# Reshaping a nanobody against a HicB-like antitoxin

The starting design is a 113-residue nanobody (VHH) directed at a HicB-like antitoxin domain-containing protein from Lactobacillales. Every structure here is computed, and every conclusion about binding rests on those predictions rather than on measurement.

Target sequence: MLFYLAVFTQGERYITVTFPDIPSAITQGKTQEEALEMAQEVLGFALEDYEKYPKASDIVELQKQHPESTIAVIGIDMAAYNRRYHSKKAPNPFD

Starting nanobody: DVQLQASGGGSVQAGGSLRLSCVASQNLPRIKPGGWYRQVPGSQRERVALIFGGAATYAGSVEGRFTISRDNAKNSIYLQMNNLKPEDSAVYYCRARGDGYYWGQGTQVTVSS

Here is the predicted structure of the unmutated complex.
């Protein structure tokens, strides 16, 4: 089980979700519930590209950098994620 | 099964432009995560661009030159590549998620000096 901090920032139409430790993991949602759901999906999608998972940042330090944003802990089980999304036969041109 | 068809590769001179297209074989109500990857033989694959929930991220080497976009009505993901450089030469692969993971076949991009 891996845990990463997600930064939720309210914009005019969308809540933007970023992961400071995973630069490619960015998404958005119209509501907090949708943004949270999208955060879990993008976290798994982005982590697939790593051979060695990034270290997670400290929440206190991150909150200082983002005083107007909500920070939440997003957990993912990459083994379960891979079983869910790789249980179907899909060609992988890199293997 | 969903299949992705990538197209739009070709040969161009440096400074030129190409637009890659990736069409899904089935109507997926939402291709939430999608992306483009590239690989030069003998190198690790490189993530070029991702689009998810309308938000896009880019590799630093292509930021400002490449734009990923999505057309839900056509089940398509595009990569507009401007100001191409020889180092952009690679096989480009699209990726999308529906109820599983899907990869397109590669499309070759060759940029000559």
């Amino acid at each position: 089980m891996l845990f990463y901090l997600a930064v939720f920032t309210q914009g005019e139409r969308y809540i933007t979700v970023t992961f400071p430790d995973i630069p490619s993991a960015i998404t958005q949602g119209k509501t907090q519930e949708e943004a949270l759901e999208m955060a879990q999906e993008v976290l798994g999608f982005a982590l697939e590209d790593y051979e060695k998972y990034p270290k997670a940042s400290d929440i206190v330090e991150l909150q200082k950098q983002h005083p107007e944003s909500t920070i939440a802990v997003i957990g993912i089980d990459m083994a379960a994620y891979n079983r869910r999304y790789h249980s179907k036969k899909a060609p992988n041109p890199f293997d | 099964d969903v299949q992705l068809q990538a197209s739009g590769g070709g040969s161009v001179q440096a400074g030129g432009s190409l637009r890659l297209s990736c069409v899904a074989s089935q109507n997926l109500p939402r291709i939430k995560p999608g992306g483009w990857y590239r690989q030069v033989p003998g190198s690790q694959r490189e993530r070029v661009a991702l689009i998810f929930g309308g938000a896009a991220t880019y590799a630093g080497s292509v930021e400002g030159r490449f734009t990923i976009s999505r057309d839900n009505a056509k089940n398509s993901i595009y990569l507009q590549m401007n100001n191409l450089k020889p180092e952009d030469s690679a096989v480009y692969y699209c990726r999308a998620r529906g109820d599983g993971y899907y990869w397109g076949q590669g499309t070759q991009v060759t940029v000559s000096s």

Residues are numbered sequentially along each chain, not by an antibody scheme.

The nanobody's CDR2 lies along a target strand, Ile26 to Gly29, and its Phe52 also leans on Met38, Glu41 and Val42 of a target helix. Further along that helix, target Phe45 is surrounded by binder Pro33, Leu50, Arg95 and Tyr101, while Glu41, Glu48 and Asp49 pair with binder arginines. CDR3 reaches target Tyr81, Tyr85 and His86, and the framework cradles the target's tail around Phe94.

Each candidate is made from the running best and compared with it. Mutations always refer to the nanobody.

## 1. G53N, G98L and Y101T

The variant with G53N, G98L and Y101T receives a predicted verdict of strongly beneficial. In CDR2, Asn53 keeps glycine's backbone hydrogen bond to target Gln28, adds side-chain bonds to the Gln28 backbone and Glu34, and rests against Met38. In CDR3, position 98 only grazes target Tyr85 before and after. Thr101 gives up tyrosine's broad contact with target Phe45, Tyr81, Tyr85 and His86 but still bonds to Glu48, and binder Arg97 now reaches Phe45.

Asn53's new bonds are a plausible source of the gain, though no mutation is isolated. All three are carried forward.

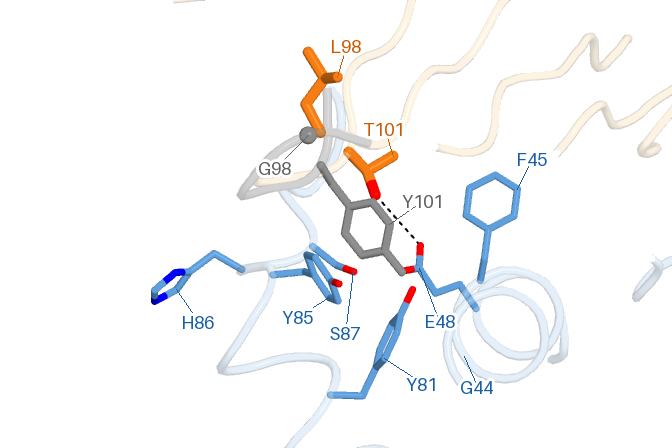
Y101T and G98L near target Phe45, Glu48 and Tyr85, with old side chains gray, new ones orange and target residues blue. Only one of the repeated predictions is pictured each time, with dashes for its possible hydrogen bonds; the text goes by what most predictions agree on, which may be fewer bonds.

## 2. F52P, A55S and R95N

Following F52P, A55S and R95N, the target is predicted to be bound far worse than by the running best. Before, Phe52 spans target strand and helix, Ala55 lies against the strand, and Arg95 in CDR3 forms salt bridges with target Glu48 and Asp49. Afterwards, the nanobody cannot be placed reliably. Proline lacks both an aromatic ring and a backbone NH, which could disturb strand pairing, but the blame cannot be apportioned.

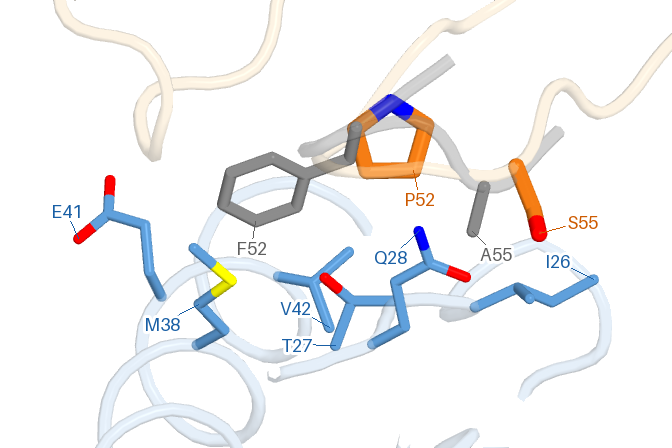
F52P and A55S beside target Ile26, Thr27, Gln28, Met38 and Val42.

## 3. I31R

Should I31R be made, recognition of the target is expected to continue essentially unaltered. Ile31 in CDR1 only brushes target Met38, whereas arginine settles against it and forms salt bridges with Glu34 and Glu37. Binder Lys32 gains a hydrogen bond to target Tyr85 but also nears the like-charged Arg84. That repulsion, or the cost of stripping water from charged groups, may cancel the gains. Ile31 stays.

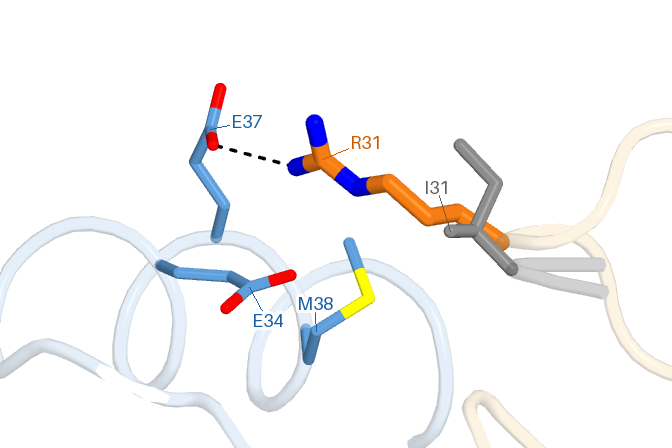
I31R with target Glu34, Glu37 and Met38.

## 4. R97I, T101N and Y102W

By the model's reckoning, the variant with R97I, T101N and Y102W is a far weaker binder than the running best. Among the original CDR3 residues, Arg97 lies against target Phe45, Tyr81 and Tyr85 and pairs with Glu48, Thr101 also bonds to Glu48, and Tyr102 skims Lys88. The variant yields no trustworthy arrangement with the target. Altering both partners of Glu48 may be the trouble, though the mutations cannot be separated.

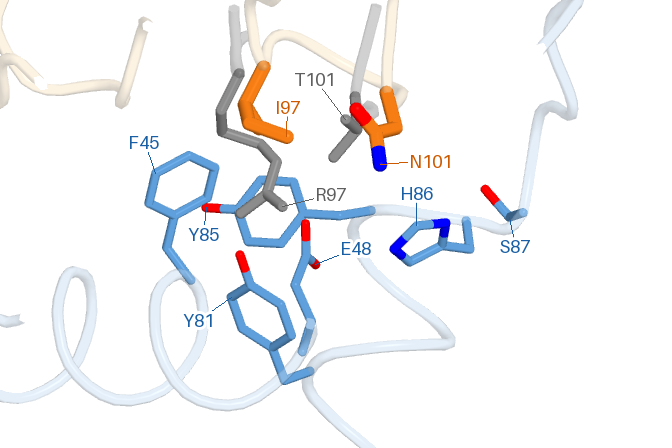
R97I and T101N near target Phe45, Glu48, Tyr81 and Tyr85.

## 5. G54I

Consider G54I. Relative to the running best, predicted affinity is sharply lowered. Gly54 in CDR2 hardly meets target Gln28, while isoleucine contacts both Gln28 and Tyr14. However, neighboring Asn53 loses its backbone bond to Gln28, its bond to Glu34 and its contact with Met38. Glycine may permit a backbone shape that larger residues resist.

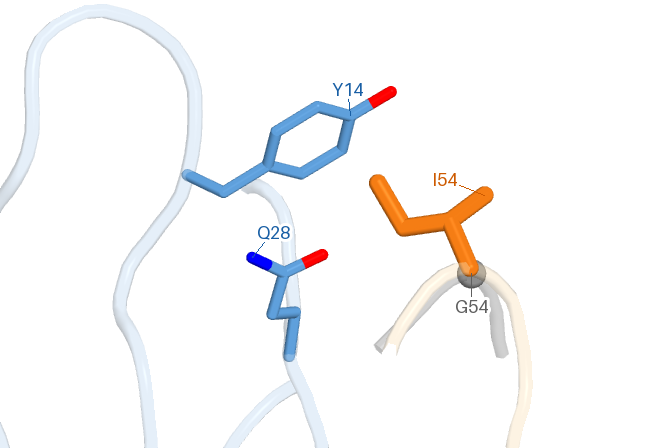
G54I next to target Tyr14 and Gln28.

## 6. F52L, G54Y and R95S

For the variant with F52L, G54Y and R95S, the computed verdict is detrimental. Leu52 covers the same target residues as phenylalanine, and Tyr54 reaches Tyr14, Gln28 and Lys30. Ser95 keeps none of arginine's contacts with Phe45, Glu48 and Asp49, and binder Tyr37 also lets go of Asp49. A new salt bridge from binder Arg30 to target Glu34 does not rescue the combination, and no one mutation can be singled out.

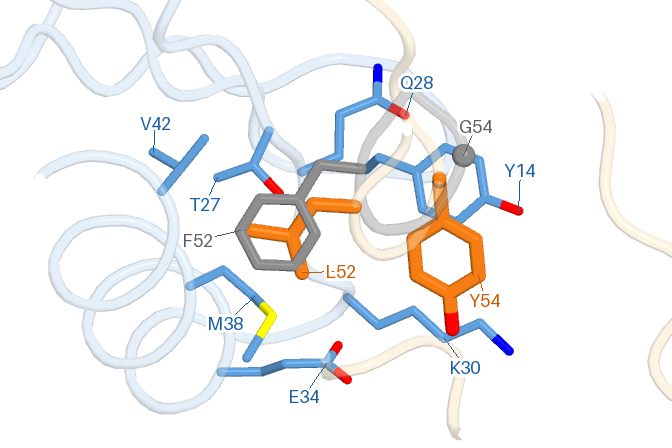
F52L and G54Y among target Tyr14, Thr27, Gln28, Lys30 and Met38.

## 7. T101I

Following T101I, the target is expected to be held less well than by the running best. Isoleucine trades threonine's hydrogen bond to target Glu48 for contact with Tyr85. Both side chains branch at the same carbon, but only threonine has a hydroxyl, suggesting that a donor for the carboxylate matters more here than added hydrophobic surface.

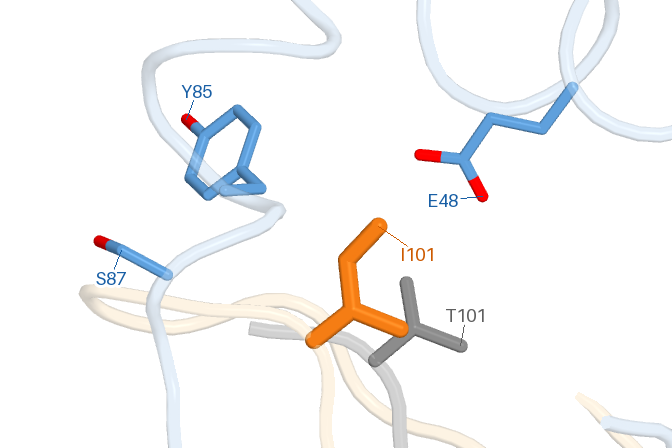
T101I with target Glu48 and Tyr85.

## 8. R97F

Should R97F be made, the prediction is that recognition will deteriorate. Phenylalanine still meets target Phe45 and Tyr85, but loses arginine's salt bridge to Glu48 and its hydrogen bond and contact with Tyr81. Although lined with rings, this site appears to want a polar, charged tip as well.

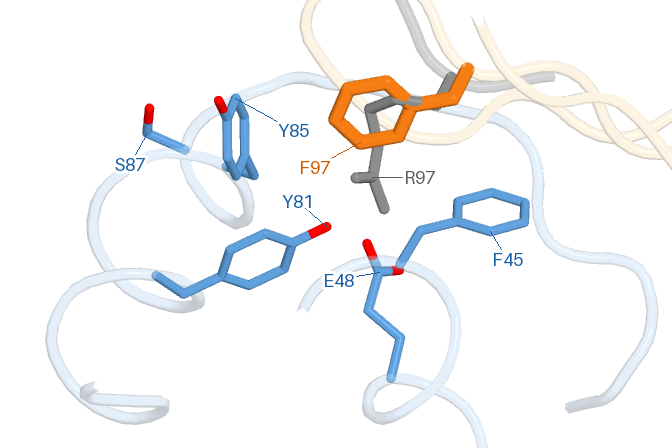
R97F among target Phe45, Glu48, Tyr81 and Tyr85.

## 9. K32N, P33V and N53S

The model rates the variant with K32N, P33V and N53S a weaker binder than the running best. In CDR1, Asn32 loses lysine's faint contact with target Tyr85, and Val33 touches Phe45 as proline does. Ser53 retains the bonds to target Gln28 and the contact with Met38, but not the bond to Glu34. Serine's shorter reach is a possible cause, although the CDR1 mutations may contribute.

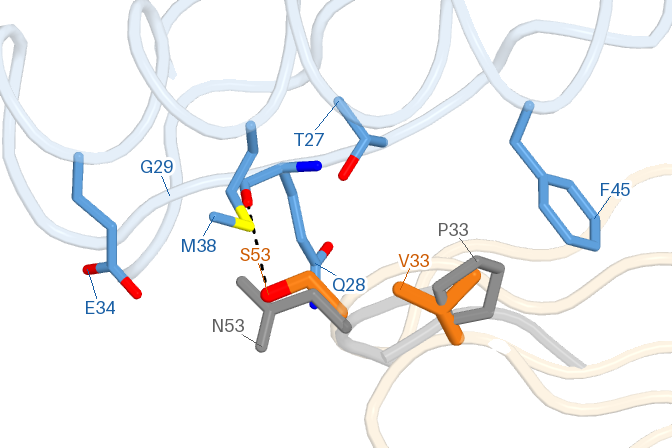
N53S and P33V with target Gln28, Glu34, Met38 and Phe45.

## 10. R97K

Consider R97K. Computed affinity falls relative to the running best. Lysine preserves the salt bridge to target Glu48 and the contacts with Phe45, Tyr81 and Tyr85, but drops the hydrogen bond to Tyr81. Positive charge alone seems insufficient: arginine's flat guanidinium group can serve several partners and lie against aromatic rings.

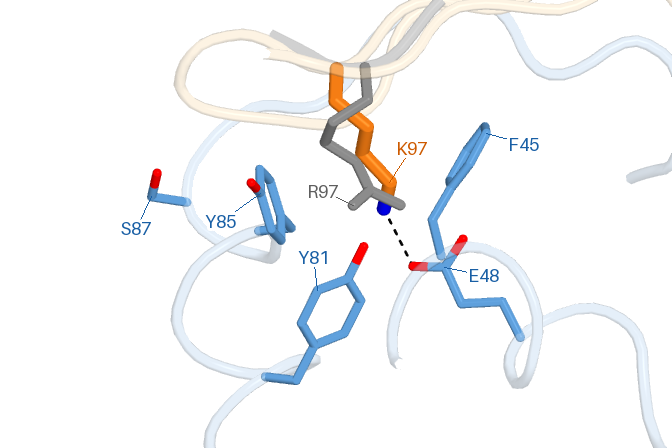
R97K beside target Phe45, Glu48, Tyr81 and Tyr85.

## 11. G54Y

The predicted verdict on G54Y by itself is detrimental. Where glycine makes almost no contact, tyrosine spreads over target Tyr14, Gln28, Gly29 and Lys30 and bonds to Glu34. Yet binder Asn53 loses its backbone bond to Gln28, as with G54I. Extra surface here apparently does not repay disturbing the neighboring backbone.

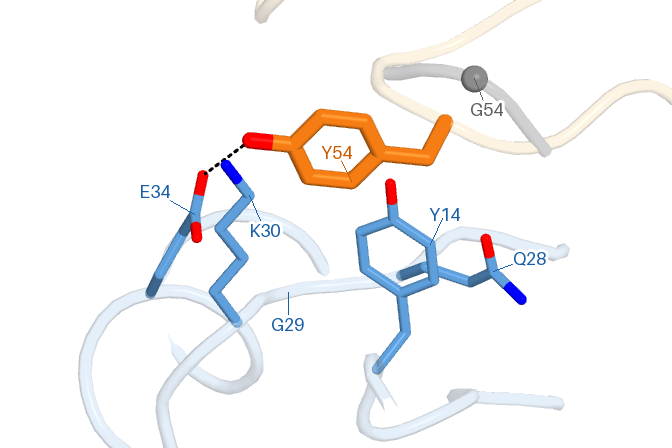
G54Y with target Tyr14, Gln28, Gly29, Lys30 and Glu34.

## 12. L50M

Following L50M, the target is predicted to be bound about as well as by the running best. Methionine at this CDR2 position rests on target Phe45 just as leucine does, so either medium-sized hydrophobic side chain seems adequate. Leu50 stays.

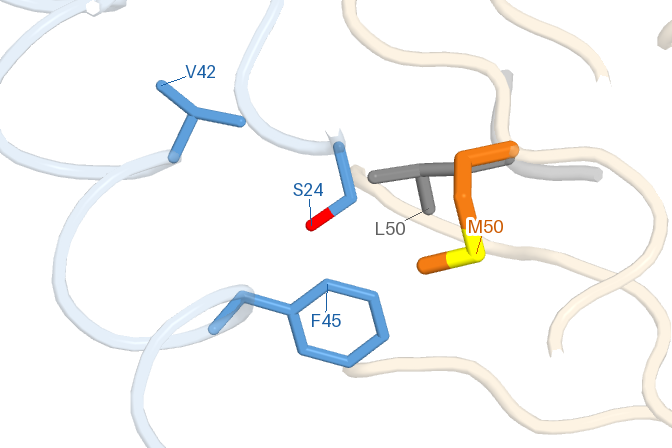
L50M near target Ser24, Val42 and Phe45.

## 13. T57S

Should T57S be made, recognition is expected to improve. Both residues at this CDR2 position contact target Ser24 and Ile26. Serine also restores a hydrogen bond to the Ser24 backbone, which threonine makes in the starting design but not in the running best. Shedding the methyl group may free the hydroxyl to aim better. Elsewhere, binder Tyr102 gains contact with target Lys89 and Ala90. T57S is carried forward.

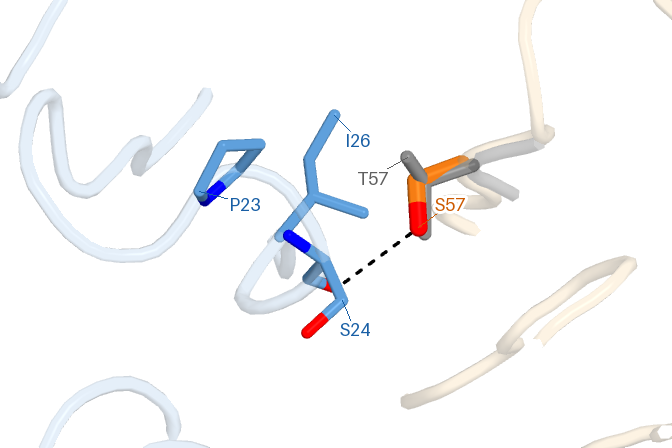
T57S beside target Pro23, Ser24 and Ile26.

## 14. A55L

By the model's estimate, the A55L variant binds more weakly than the running best. Leucine touches the same target residues as alanine: Ile26, Thr27 and Gln28. Meanwhile, binder Phe52 loses its backbone bond to Thr27, Asn53 its bond to Glu34, and Leu50 its contact with Ser24. The added bulk probably pries CDR2 away from the strand.

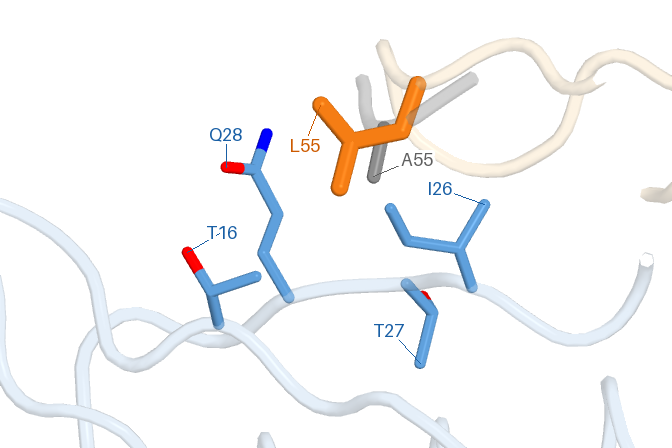
A55L against target Ile26, Thr27 and Gln28.

## 15. D99I

Consider D99I. Modelled affinity is lower than that of the running best. Asp99 in CDR3 only skirts target Arg84 and Tyr85, and isoleucine merely grazes Tyr85, so direct contacts explain little. Binder Tyr102 does lose target Lys89 and Ala90. Aspartate may help shape the loop or complement this positively charged stretch of the target.

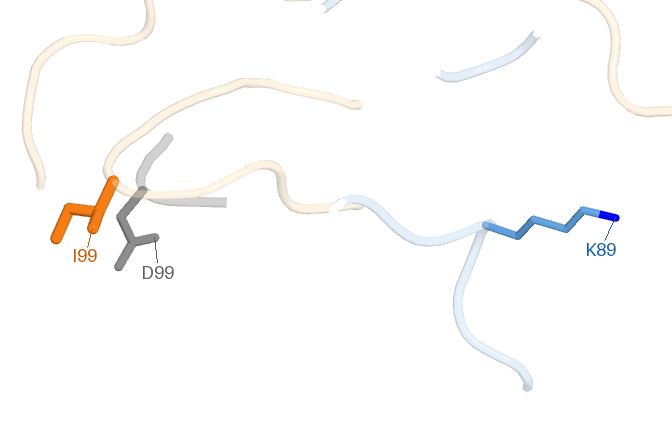
D99I near target Lys89.

## 16. R95I

For R95I, the computed verdict is inconsequential. Isoleucine keeps contact with target Phe45 but abandons the salt bridges to Glu48 and Asp49. Elsewhere, binder Lys32 and Gln44 gain hydrogen bonds to target Tyr85 and Glu51, while other contacts lapse. Those salt bridges seem dispensable, perhaps because other binder residues already serve both acids. Arg95 stays.

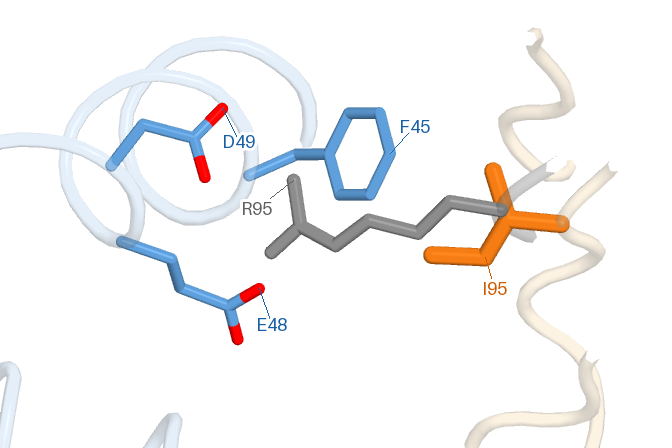
R95I with target Phe45, Glu48 and Asp49.

## 17. P33G

Following P33G, the target is predicted to be bound far better than by the running best. Glycine all but gives up proline's contact with target Phe45, and binder Phe52 now reaches that ring. In CDR3, Asp99 gains a salt bridge to target Lys88 and Thr101 meets His86, although Arg97 and Tyr102 shed some contacts. Removing the rigid proline may give neighboring loops room to settle. P33G is carried forward.

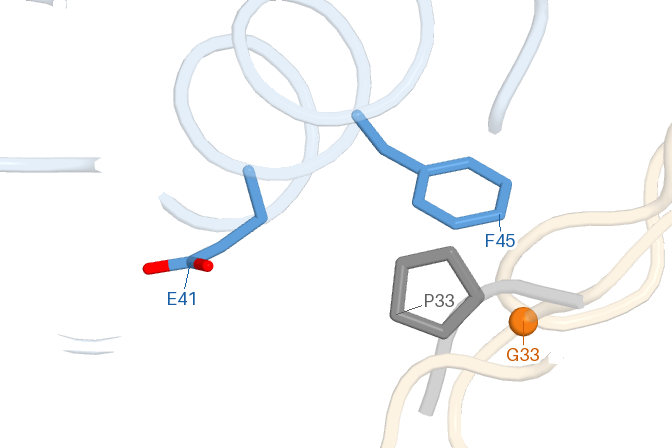
P33G near target Glu41 and Phe45.

## The resulting design

The best design overall carries P33G, G53N, T57S, G98L and Y101T. Its interface is modelled with confidence, and it is predicted to bind far better than the starting nanobody.

Final nanobody: DVQLQASGGGSVQAGGSLRLSCVASQNLPRIKGGGWYRQVPGSQRERVALIFNGAASYAGSVEGRFTISRDNAKNSIYLQMNNLKPEDSAVYYCRARLDGTYWGQGTQVTVSS

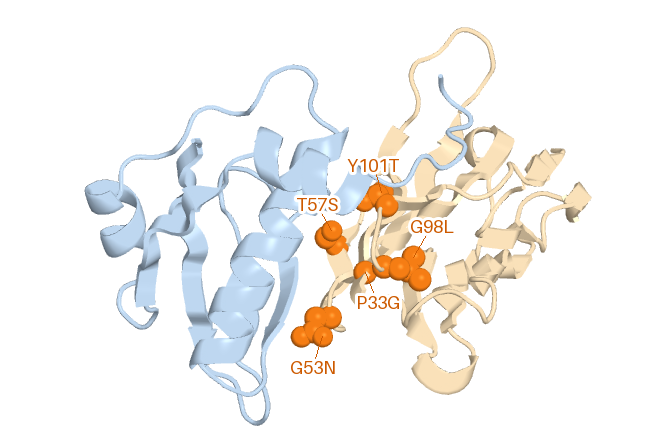
The whole final complex, with the target pale blue, the binder pale orange and side chains that differ from the start as orange spheres.

## What this target wants

Along the target's strand, the predictions favor a close-fitting CDR2. Hydrophobic Phe52 bridges strand and helix, Asn53 bonds to target Gln28 and Glu34, and Ser57 bonds to the Ser24 backbone. Glycine at 54 and alanine at 55 are preferred: bulk at either disrupts neighboring hydrogen bonds.

Around target Phe45, they favor leucine or methionine at binder position 50 and glycine over proline at 33, with arginine or isoleucine acceptable at 95. In CDR3, they favor arginine at 97 over lysine or phenylalanine, aspartate at 99 near target Lys88, and a hydroxyl at 101 for Glu48. Hydrophobic replacements at these three positions are best avoided.

The framework contacts persist but are untested by mutation: binder Tyr37 and Arg47 hold target Asp49, while Gln39, Arg45, Tyr93 and Trp103 enclose Phe94. Throughout, the predictions favor side chains that let their neighbors fit over those that merely add contacts of their own.